Designing an antibody Fv against Cro

Cro is a small protein from bacteria, and the binder here is an antibody Fv. Its site on Cro spans strands, helices and loops, mixing hydrophobic side chains with charged and polar ones.

Target sequence: MLFFMKTETVLLSDLVAQEGQIKAADKIGCHQTAISAAIKKGREIYLEVRNGSVVSGFEVKPALNLPFHKNKKA

Starting design: VH: EVQLVESGGGLVQPGGSLRLSCAASGFPISRFVTNWVRQAPGKGLEWVGQIGSKFDGGTTHYAESVKGRFTISRDDSKNSLYLQMNSLKTEDTAVYYCARSDPFDHSFEYWGQGTTVTVSS VL: DIVMTQTPLSLSVTPGQPASISCKSSQSLLNSNGVSDLNWVLQKPGQSPQRLIYEASNRDSGVPDRFSGSGSGTDFTLKISRVEAEDVGVYYCMQDFDFFTFGQGTKLEIK

Predicted structure:
């Protein structure tokens, strides 16, 4: 497509680490408290950015509340 | 603190190859978009290419002037970005910078110090 | 690639006088949000490039109001109302509509 708008995916925790919860909430269009709660719970949330704006998002979480082991080593 | 440090520049003959490295510290390079930008002696800036974050599949994009000759890659275990330059021409002579771009406003907020590539007989 | 053409390539200005730099793109930079993806960047001697203007007319944080950008689509202008000694360097227009392309640069010097 000649004019296909590029979307960039950003991890919420990276955005918050770089800019803080207030600026992150403003860019997303939500309350700071929703951001704070998501970070505190360790939720893996991705934002899709196009033309400087968040246009969508998704979350990765364990299926069916099953325990799982990612290769997370200290 | 975010840092980018380029290395691997040198003197090479036309038609030769060279591999540049960019070591990132203070951030995981795989989670951000990182670019190569060059500046020929006495000339302006030229964007060379980029590699996308792992969230977008690490796709690469290149300026037409280098397409087919240069390859950008990333080694996440070494937190490093690479530029493989093949079929070098005298017009590729430049200082090469790596730079991280912002996904919202596309600013290049973090630049390395640059590494010099000279292509000459 | 989108080609960015700057004029003039060099300026020599008496302090306190205005300066104007033109930039033309080979195709429209107007995105789907109605905003032109055109930036003005200053590289001062010995420094990394710093953005002055984004989206054709918005000043970045900390940029003096003597800098102003205008234009839309393919034709853009950077104006400095009163040039100061600290303004010396090379000014680039840069498109971020389709990846990145810089203009040739305009070297600003003080007489």
């Amino acid at each position: 497509m000649l004019f296909f708008m590029k979307t960039e995916t950003v991890l919420l925790s990276d955005l918050v680490a770089q800019e803080g919860q207030i600026k992150a909430a403003d860019k997303i269009g939500c309350h700071q408290t929703a951001i704070s709660a998501a970070i505190k719970k360790g939720r893996e949330i991705y934002l899709e950015v196009r033309n400087g704006s968040v246009v969508s998002g998704f979350e990765v979480k364990p299926a069916l509340n099953l325990p799982f082991h990612k290769n997370k080593k200290a | 603190e975010v840092q980018l440090v380029e290395s691997g520049g040198g003197l090479v003959q036309p038609g030769g190859s060279l591999r540049l490295s960019c070591a990132a510290s203070g951030f995981p390079i795989s989670r951000f978009v990182t670019n190569w930008v060059r500046q020929a002696p006495g000339k302006g800036l030229e964007w060379v290419g980029q590699i996308g974050s792992k969230f977008d599949g690490g796709t690469t994009h290149y300026a037409e002037s280098v397409k087919g000759r240069f390859t950008i890659s990333r080694d996440d275990s070494k937190n490093s970005l690479y530029l493989q330059m093949n079929s070098l021409k005298t017009e590729d002579t430049a200082v090469y910078y790596c730079a991280r771009s912002d996904p919202f406003d596309h600013s290049f907020e973090y630049w390395g110090q640059g590494t010099t590539v000279t292509v000459s007989s | 690639d989108i080609v960015m053409t700057q004029t003039p390539l060099s300026l020599s200005v008496t302090p306190g006088q205005p300066a104007s730099i033109s930039c033309k793109s080979s195709q429209s930079l107007l995105n789907s949000n109605g905003v032109s993806d055109l930036n003005w960047v200053l590289q001062k001697p010995g420094q990394s490039p710093q953005r002055l203007i984004y989206e054709a007319s918005n000043r970045d944080s900390g940029v003096p109001d003597r800098f102003s950008g205008s234009g839309s689509g393919t034709d853009f202008t950077l104006k400095i109302s009163r040039v100061e000694a600290e303004d010396v360097g090379v000014y680039y227009c840069m498109q971020d509509f389709d990846f990145f392309t810089f203009g040739q640069g305009t070297k600003l010097e003080i007489k």

All structures and binding effects described here come from computation, not experiment. Binder residues are marked HC (heavy chain) or LC (light chain), and unmarked residues belong to Cro. Numbering runs sequentially along each chain rather than following an antibody scheme.

The first candidate combines HC Phe32Trp, HC His106Trp and LC Asp98Met. The phenylalanine rests against Asp14, the histidine grazes Glu8, and the aspartate has no steady partner. With these mutations, the binder is predicted to bind Cro better, and all three are kept. HC Trp32 reaches Gln18 as well as Asp14, HC Trp106 lies against Lys6 and hydrogen-bonds to Glu8, and LC Met98 meets Phe4. Nearby, LC Phe99 trades Lys6 for Phe4, while LC Asp96 gains a salt bridge and a backbone hydrogen bond with Lys6. Larger side chains probably fill the interface better, though the credit cannot be divided.

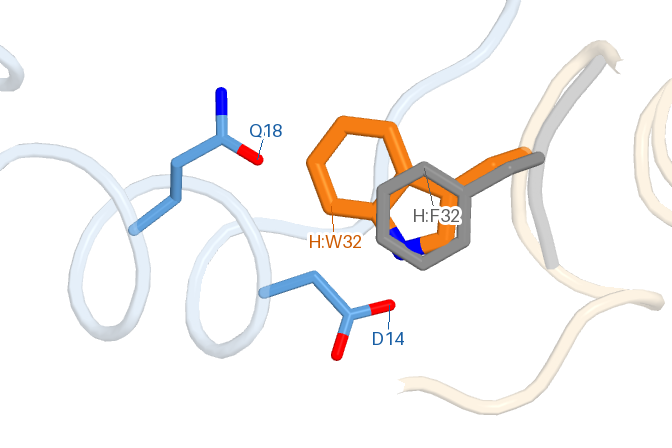
HC Phe32Trp beside Asp14 and Gln18, with the old side chain gray, the new one orange and Cro's residues blue. The close-ups each come from a single predicted structure, whose polar contacts are dashed; the text goes by what most predictions agree on, which may be fewer bonds.

Next come HC Trp106Tyr and LC Asn31His, replacing the tryptophan on Lys6 and Glu8 and an asparagine that brushes Phe3. According to the prediction, the pair makes the binder far worse at holding Cro. No reliable bound structure emerges. Tyrosine may be unable to reproduce the tryptophan's fit, but either mutation could be responsible.

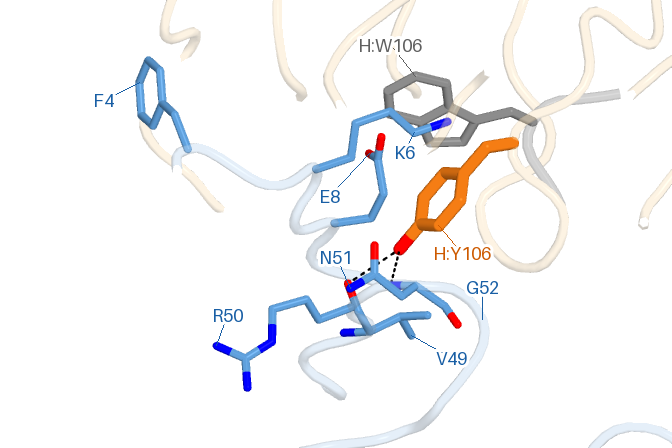
HC Trp106Tyr among Cro residues including Phe4, Lys6 and Glu8.

HC Pro103Gln and LC Leu30Tyr change a proline that sits against Glu8 and Val10 and a leucine that skims Phe3. The predicted effect is a large impairment, with no dependable placement on Cro. Proline restricts the backbone, so losing it might loosen the CDR-H3 loop, although the added tyrosine could also interfere.

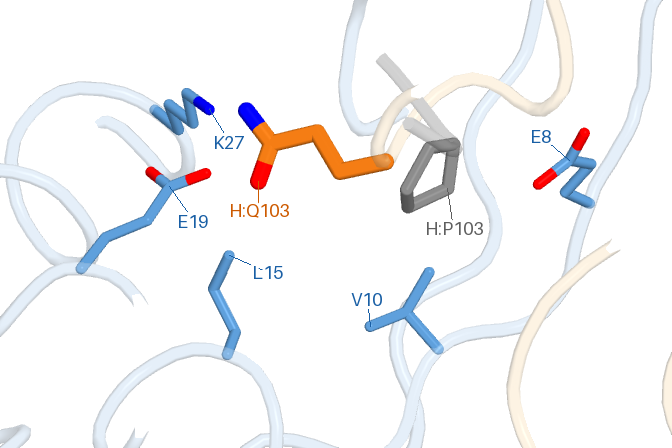
HC Pro103Gln overlaid on the earlier design's pose, near Glu8, Val10 and Leu15.

HC Arg31His and LC Asp96Asn each replace a salt-bridging residue, the arginine paired with Asp14 and the aspartate with Lys6. The computed outcome is a more stable complex, making this the best design so far. HC His31 touches Asp14 and hydrogen-bonds to it, LC Asn96 keeps the backbone hydrogen bond with Lys6, and LC Asn33 gains a bond to Ser53. Neutral polar groups may suffice here because they cost less to pull out of water than charges do.

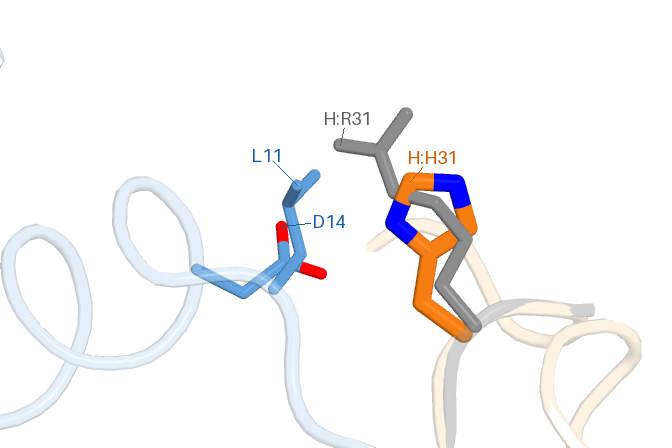
HC Arg31His beside Leu11 and Asp14.

HC Pro103Val alone replaces the proline on Glu8 and Val10. With valine in place, the binder is expected to bind worse. The valine keeps both contacts and adds Val49, while HC Trp32 and HC Trp106 also gain packing, so the contacts do not explain the loss. Proline's control of loop shape may matter more.

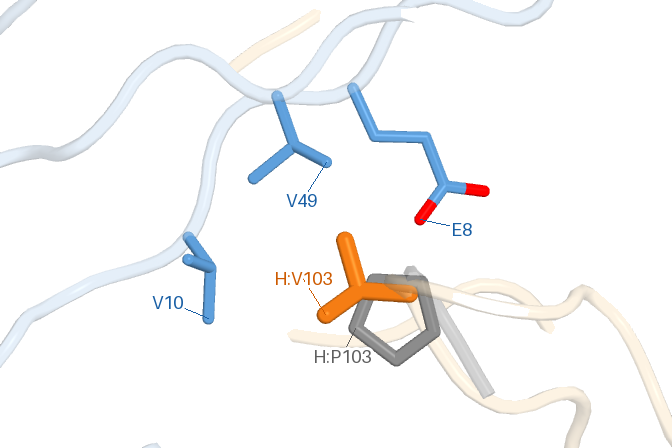
HC Pro103Val with Glu8, Val10 and Val49.

LC Asn31Leu swaps an asparagine now lying against Asn51 for a nonpolar residue of similar size. According to the prediction, this weakens the hold on Cro. Leucine still touches Asn51, but the hydrogen bonds from LC Ser32 to Asn51 and from LC Asn33 to Ser53 disappear. The asparagine probably helps position its neighbors in CDR-L1.

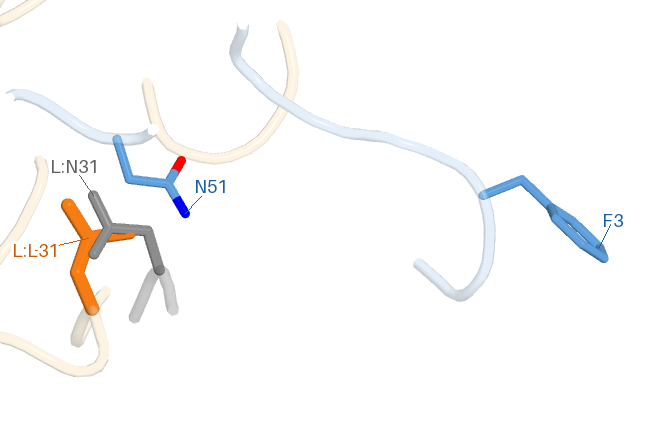
LC Asn31Leu with Phe3 and Asn51.

Another candidate joins HC Phe55Pro, HC Asp56Glu and LC Asn31Asp. The phenylalanine covers Thr9, Leu11 and Tyr46, the aspartate touches Glu8 and hydrogen-bonds to Thr9, and the asparagine meets Asn51. The modelled verdict is a large impairment, and the binder's position becomes uncertain. Disturbing two contacting loops at once may be more than the interface tolerates.

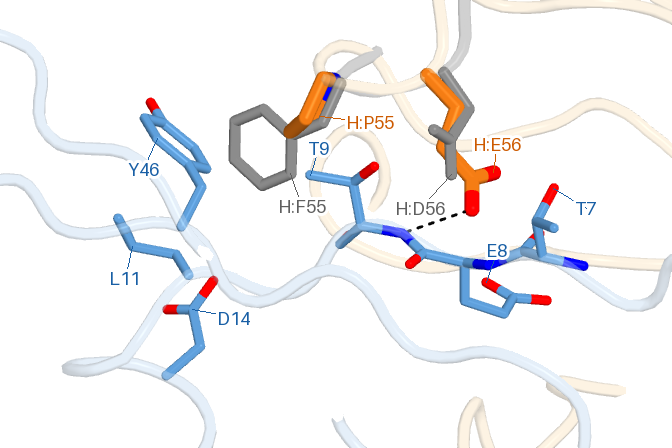
HC Asp56Glu and HC Phe55Pro near Glu8, Thr9, Leu11 and Tyr46.

HC Phe55Val, HC Arg100Tyr and LC Asp37Tyr replace that same phenylalanine, an arginine hydrogen-bonded to Gln18, and an aspartate salt-bridged to Lys6. The predicted outcome is a greatly destabilized complex, with no trustworthy structure to inspect. Bulky rings may fit poorly at the two polar contacts, but no single mutation can be blamed.

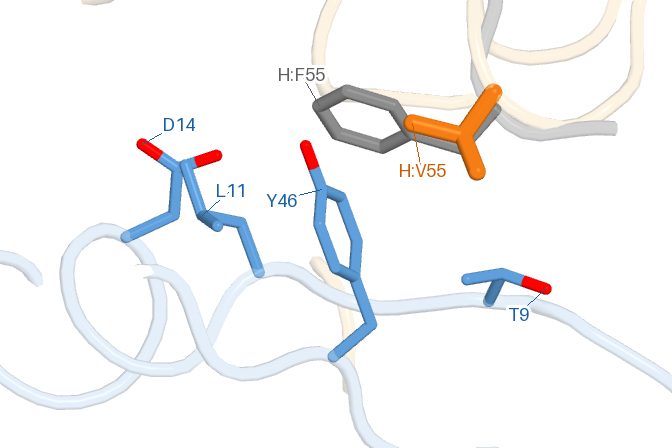
HC Phe55Val overlaid on the earlier design's pose, with Thr9, Leu11, Asp14 and Tyr46.

HC Phe55Pro now comes with HC Asp105Thr, changing the ring on Thr9, Leu11 and Tyr46 and an aspartate that hardly reaches Lys6. With both in place, predicted binding is about the same, and neither is kept. Proline retains Thr9 and Tyr46 but loses Leu11. HC Trp32 also loses Gln18, and HC Phe104 its backbone hydrogen bond with Gly52. The contacts do not explain why these losses cost so little.

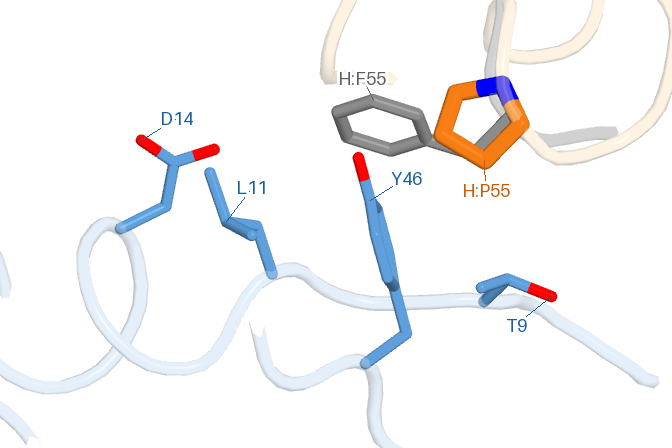
HC Phe55Pro with Thr9, Leu11, Asp14 and Tyr46.

HC Asp56Thr, LC Ser28Gln and LC Leu30Ala alter the aspartate bonded to Thr9 and two residues without steady contacts. According to the prediction, the binder holds Cro about as well as before, so the best design so far stands. Threonine stays against Glu8 and Thr9 without the hydrogen bonds, and the new LC residues remain unengaged. Added contacts from HC Trp106 to Glu8 and HC Glu109 to Gln18 may compensate.

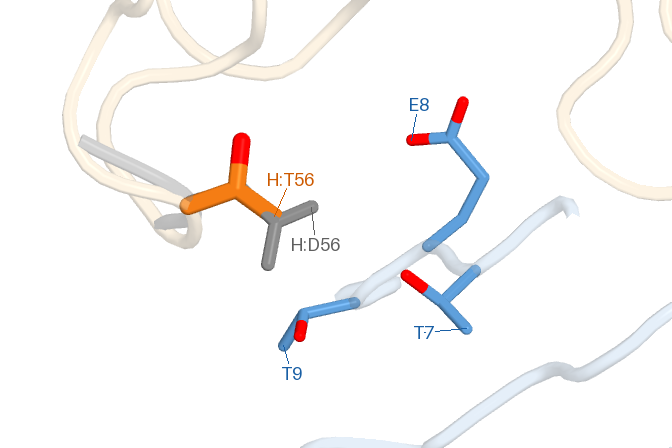
HC Asp56Thr beside Thr7, Glu8 and Thr9.

HC Phe104Lys is paired with LC Leu30Val. The leucine has no lasting contact, while the phenylalanine nestles among Leu15, Lys27, Val49, Gly52 and Val54. A large impairment is predicted, and no convincing binding arrangement appears. The likeliest cause is a positive charge entering a mostly hydrophobic patch beside Lys27, though that mutation is not tested alone.

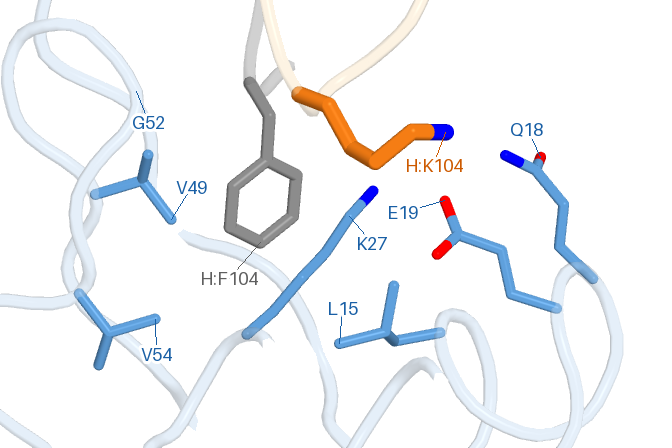
HC Phe104Lys overlaid on the earlier design's pose, near Leu15, Lys27, Val49 and Val54.

HC Phe55Pro, HC Trp106Tyr and LC Leu30Val replace the ring on Thr9, Leu11 and Tyr46, the tryptophan on Phe4, Lys6 and Glu8, and the unengaged leucine. The computed outcome is a far less stable complex, without a dependable pose. Both candidates containing HC Trp106Tyr fare badly, which suggests, without proving, that the tryptophan's broad ring and hydrogen bond matter.

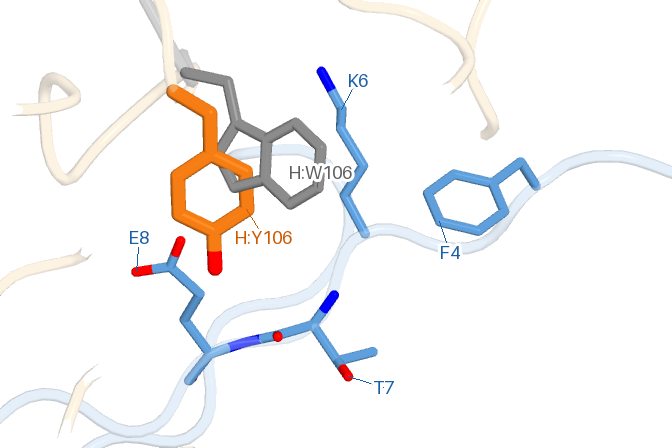
HC Trp106Tyr overlaid on the earlier design's pose, with Phe4, Lys6, Thr7 and Glu8.

HC Ser53Asp, LC Leu30Phe and LC Ser32Lys follow. The HC serine grazes Thr9, the leucine has no regular partner, and the LC serine hydrogen-bonds to Asn51. With these in place, the binder is expected to bind far worse, and its placement is unresolved. Larger, charged groups may not fit where the small serines sit.

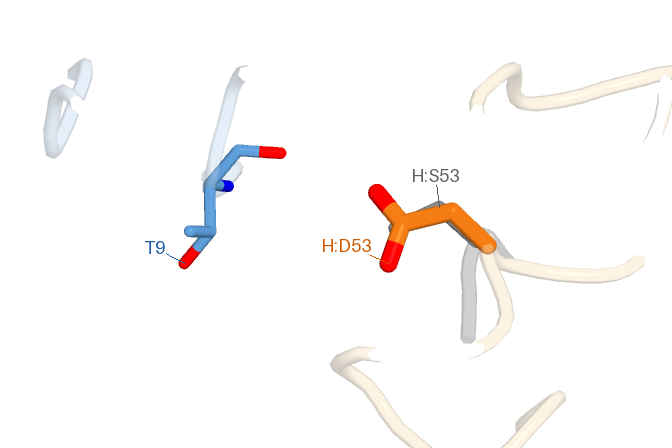
HC Ser53Asp overlaid on the earlier design's pose, beside Thr9.

HC Gly52Arg adds a long side chain at a CDR-H2 position with no steady contact. According to the prediction, it makes the binder better at holding Cro, and it is carried forward. The arginine hydrogen-bonds to the backbone of Thr7, and HC Val33 settles against Glu8. Its reach probably explains the gain, perhaps helped by placing positive charge near Glu8.

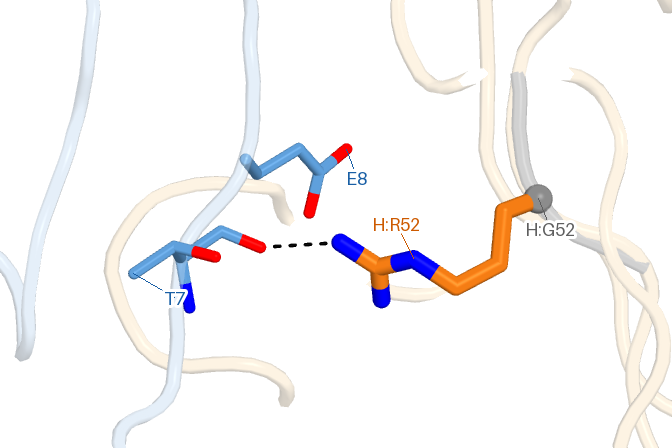
HC Gly52Arg with Thr7 and Glu8.

On this background, HC Phe55Pro alone replaces the ring covering Thr9, Leu11 and Tyr46. The modelled effect is an impairment. Proline again loses Leu11, and HC Val33 leaves Glu8, although HC Arg52 gains a salt bridge there. The ring's wider coverage seems useful, but the earlier even result alongside HC Asp105Thr suggests that its value depends on context.

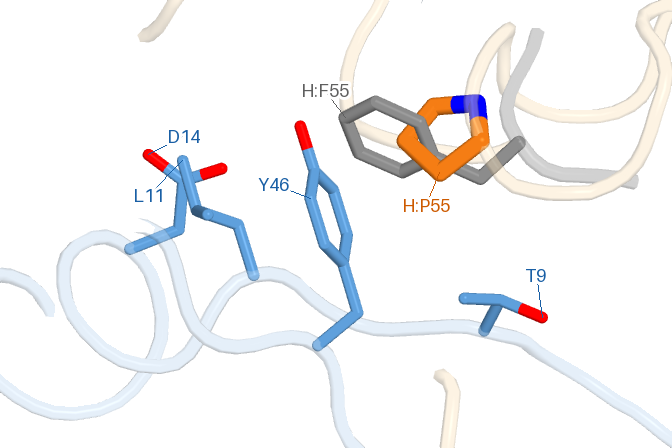
HC Phe55Pro beside Thr9, Leu11, Asp14 and Tyr46.

HC Trp32Asp puts a small acid in place of the ring lying on Asp14 and Gln18. The predicted outcome is a strongly destabilized complex. The aspartate makes no steady contact, and the binder shifts on Cro. Lost packing and repulsion from Asp14 probably both contribute.

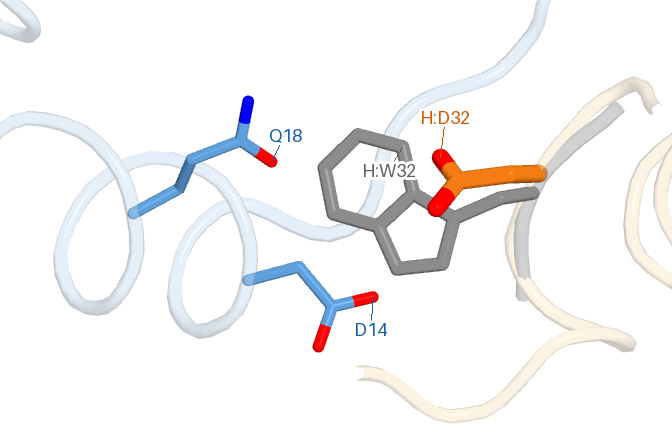
HC Trp32Asp with Asp14 and Gln18.

The best design overall is the candidate that adds HC Gly52Arg to HC Arg31His, HC Phe32Trp, HC His106Trp, LC Asp96Asn and LC Asp98Met. It is predicted to bind far better than the starting design, through a confidently modelled interface.

Final design: VH: EVQLVESGGGLVQPGGSLRLSCAASGFPISHWVTNWVRQAPGKGLEWVGQIRSKFDGGTTHYAESVKGRFTISRDDSKNSLYLQMNSLKTEDTAVYYCARSDPFDWSFEYWGQGTTVTVSS VL: DIVMTQTPLSLSVTPGQPASISCKSSQSLLNSNGVSDLNWVLQKPGQSPQRLIYEASNRDSGVPDRFSGSGSGTDFTLKISRVEAEDVGVYYCMQNFMFFTFGQGTKLEIK

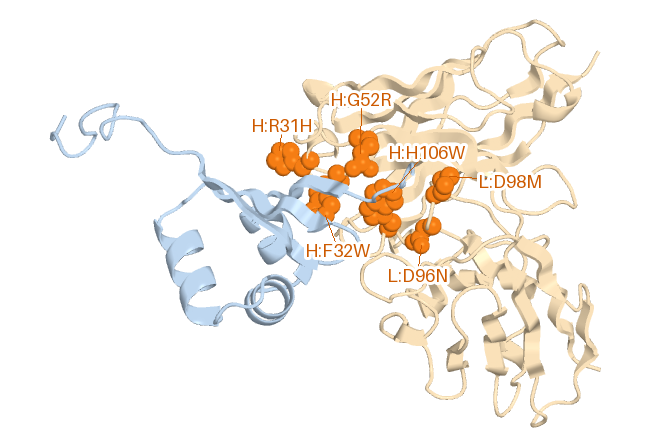
The whole final complex, with Cro pale blue, the binder pale orange and side chains that differ from the start as orange spheres.

Against Cro, the predictions favor large aromatic side chains on the heavy chain: HC Trp32 on Asp14 and Gln18, HC Phe55 across Thr9, Leu11 and Tyr46, HC Phe104 among Leu15, Val49 and Val54, and HC Trp106 by Phe4, Lys6 and Glu8. HC Pro103 appears to support the loop's shape, while hydrophobic LC Met98 and LC Phe99 cover Phe4.

Around these, they favor polar partners: HC His31 for Asp14, HC Arg52 for the Thr7 backbone, HC Arg100 for Gln18, LC Asp37 and LC Asn96 for Lys6, and small hydrogen-bonding residues at LC positions 31 to 33 for Asn51 and Ser53. HC Asp56 looks more negotiable. The predictions argue against an acid at HC position 32, valine at HC position 103 and leucine at LC position 31, and, less certainly, against lysine at HC position 104 or tyrosine at HC position 106.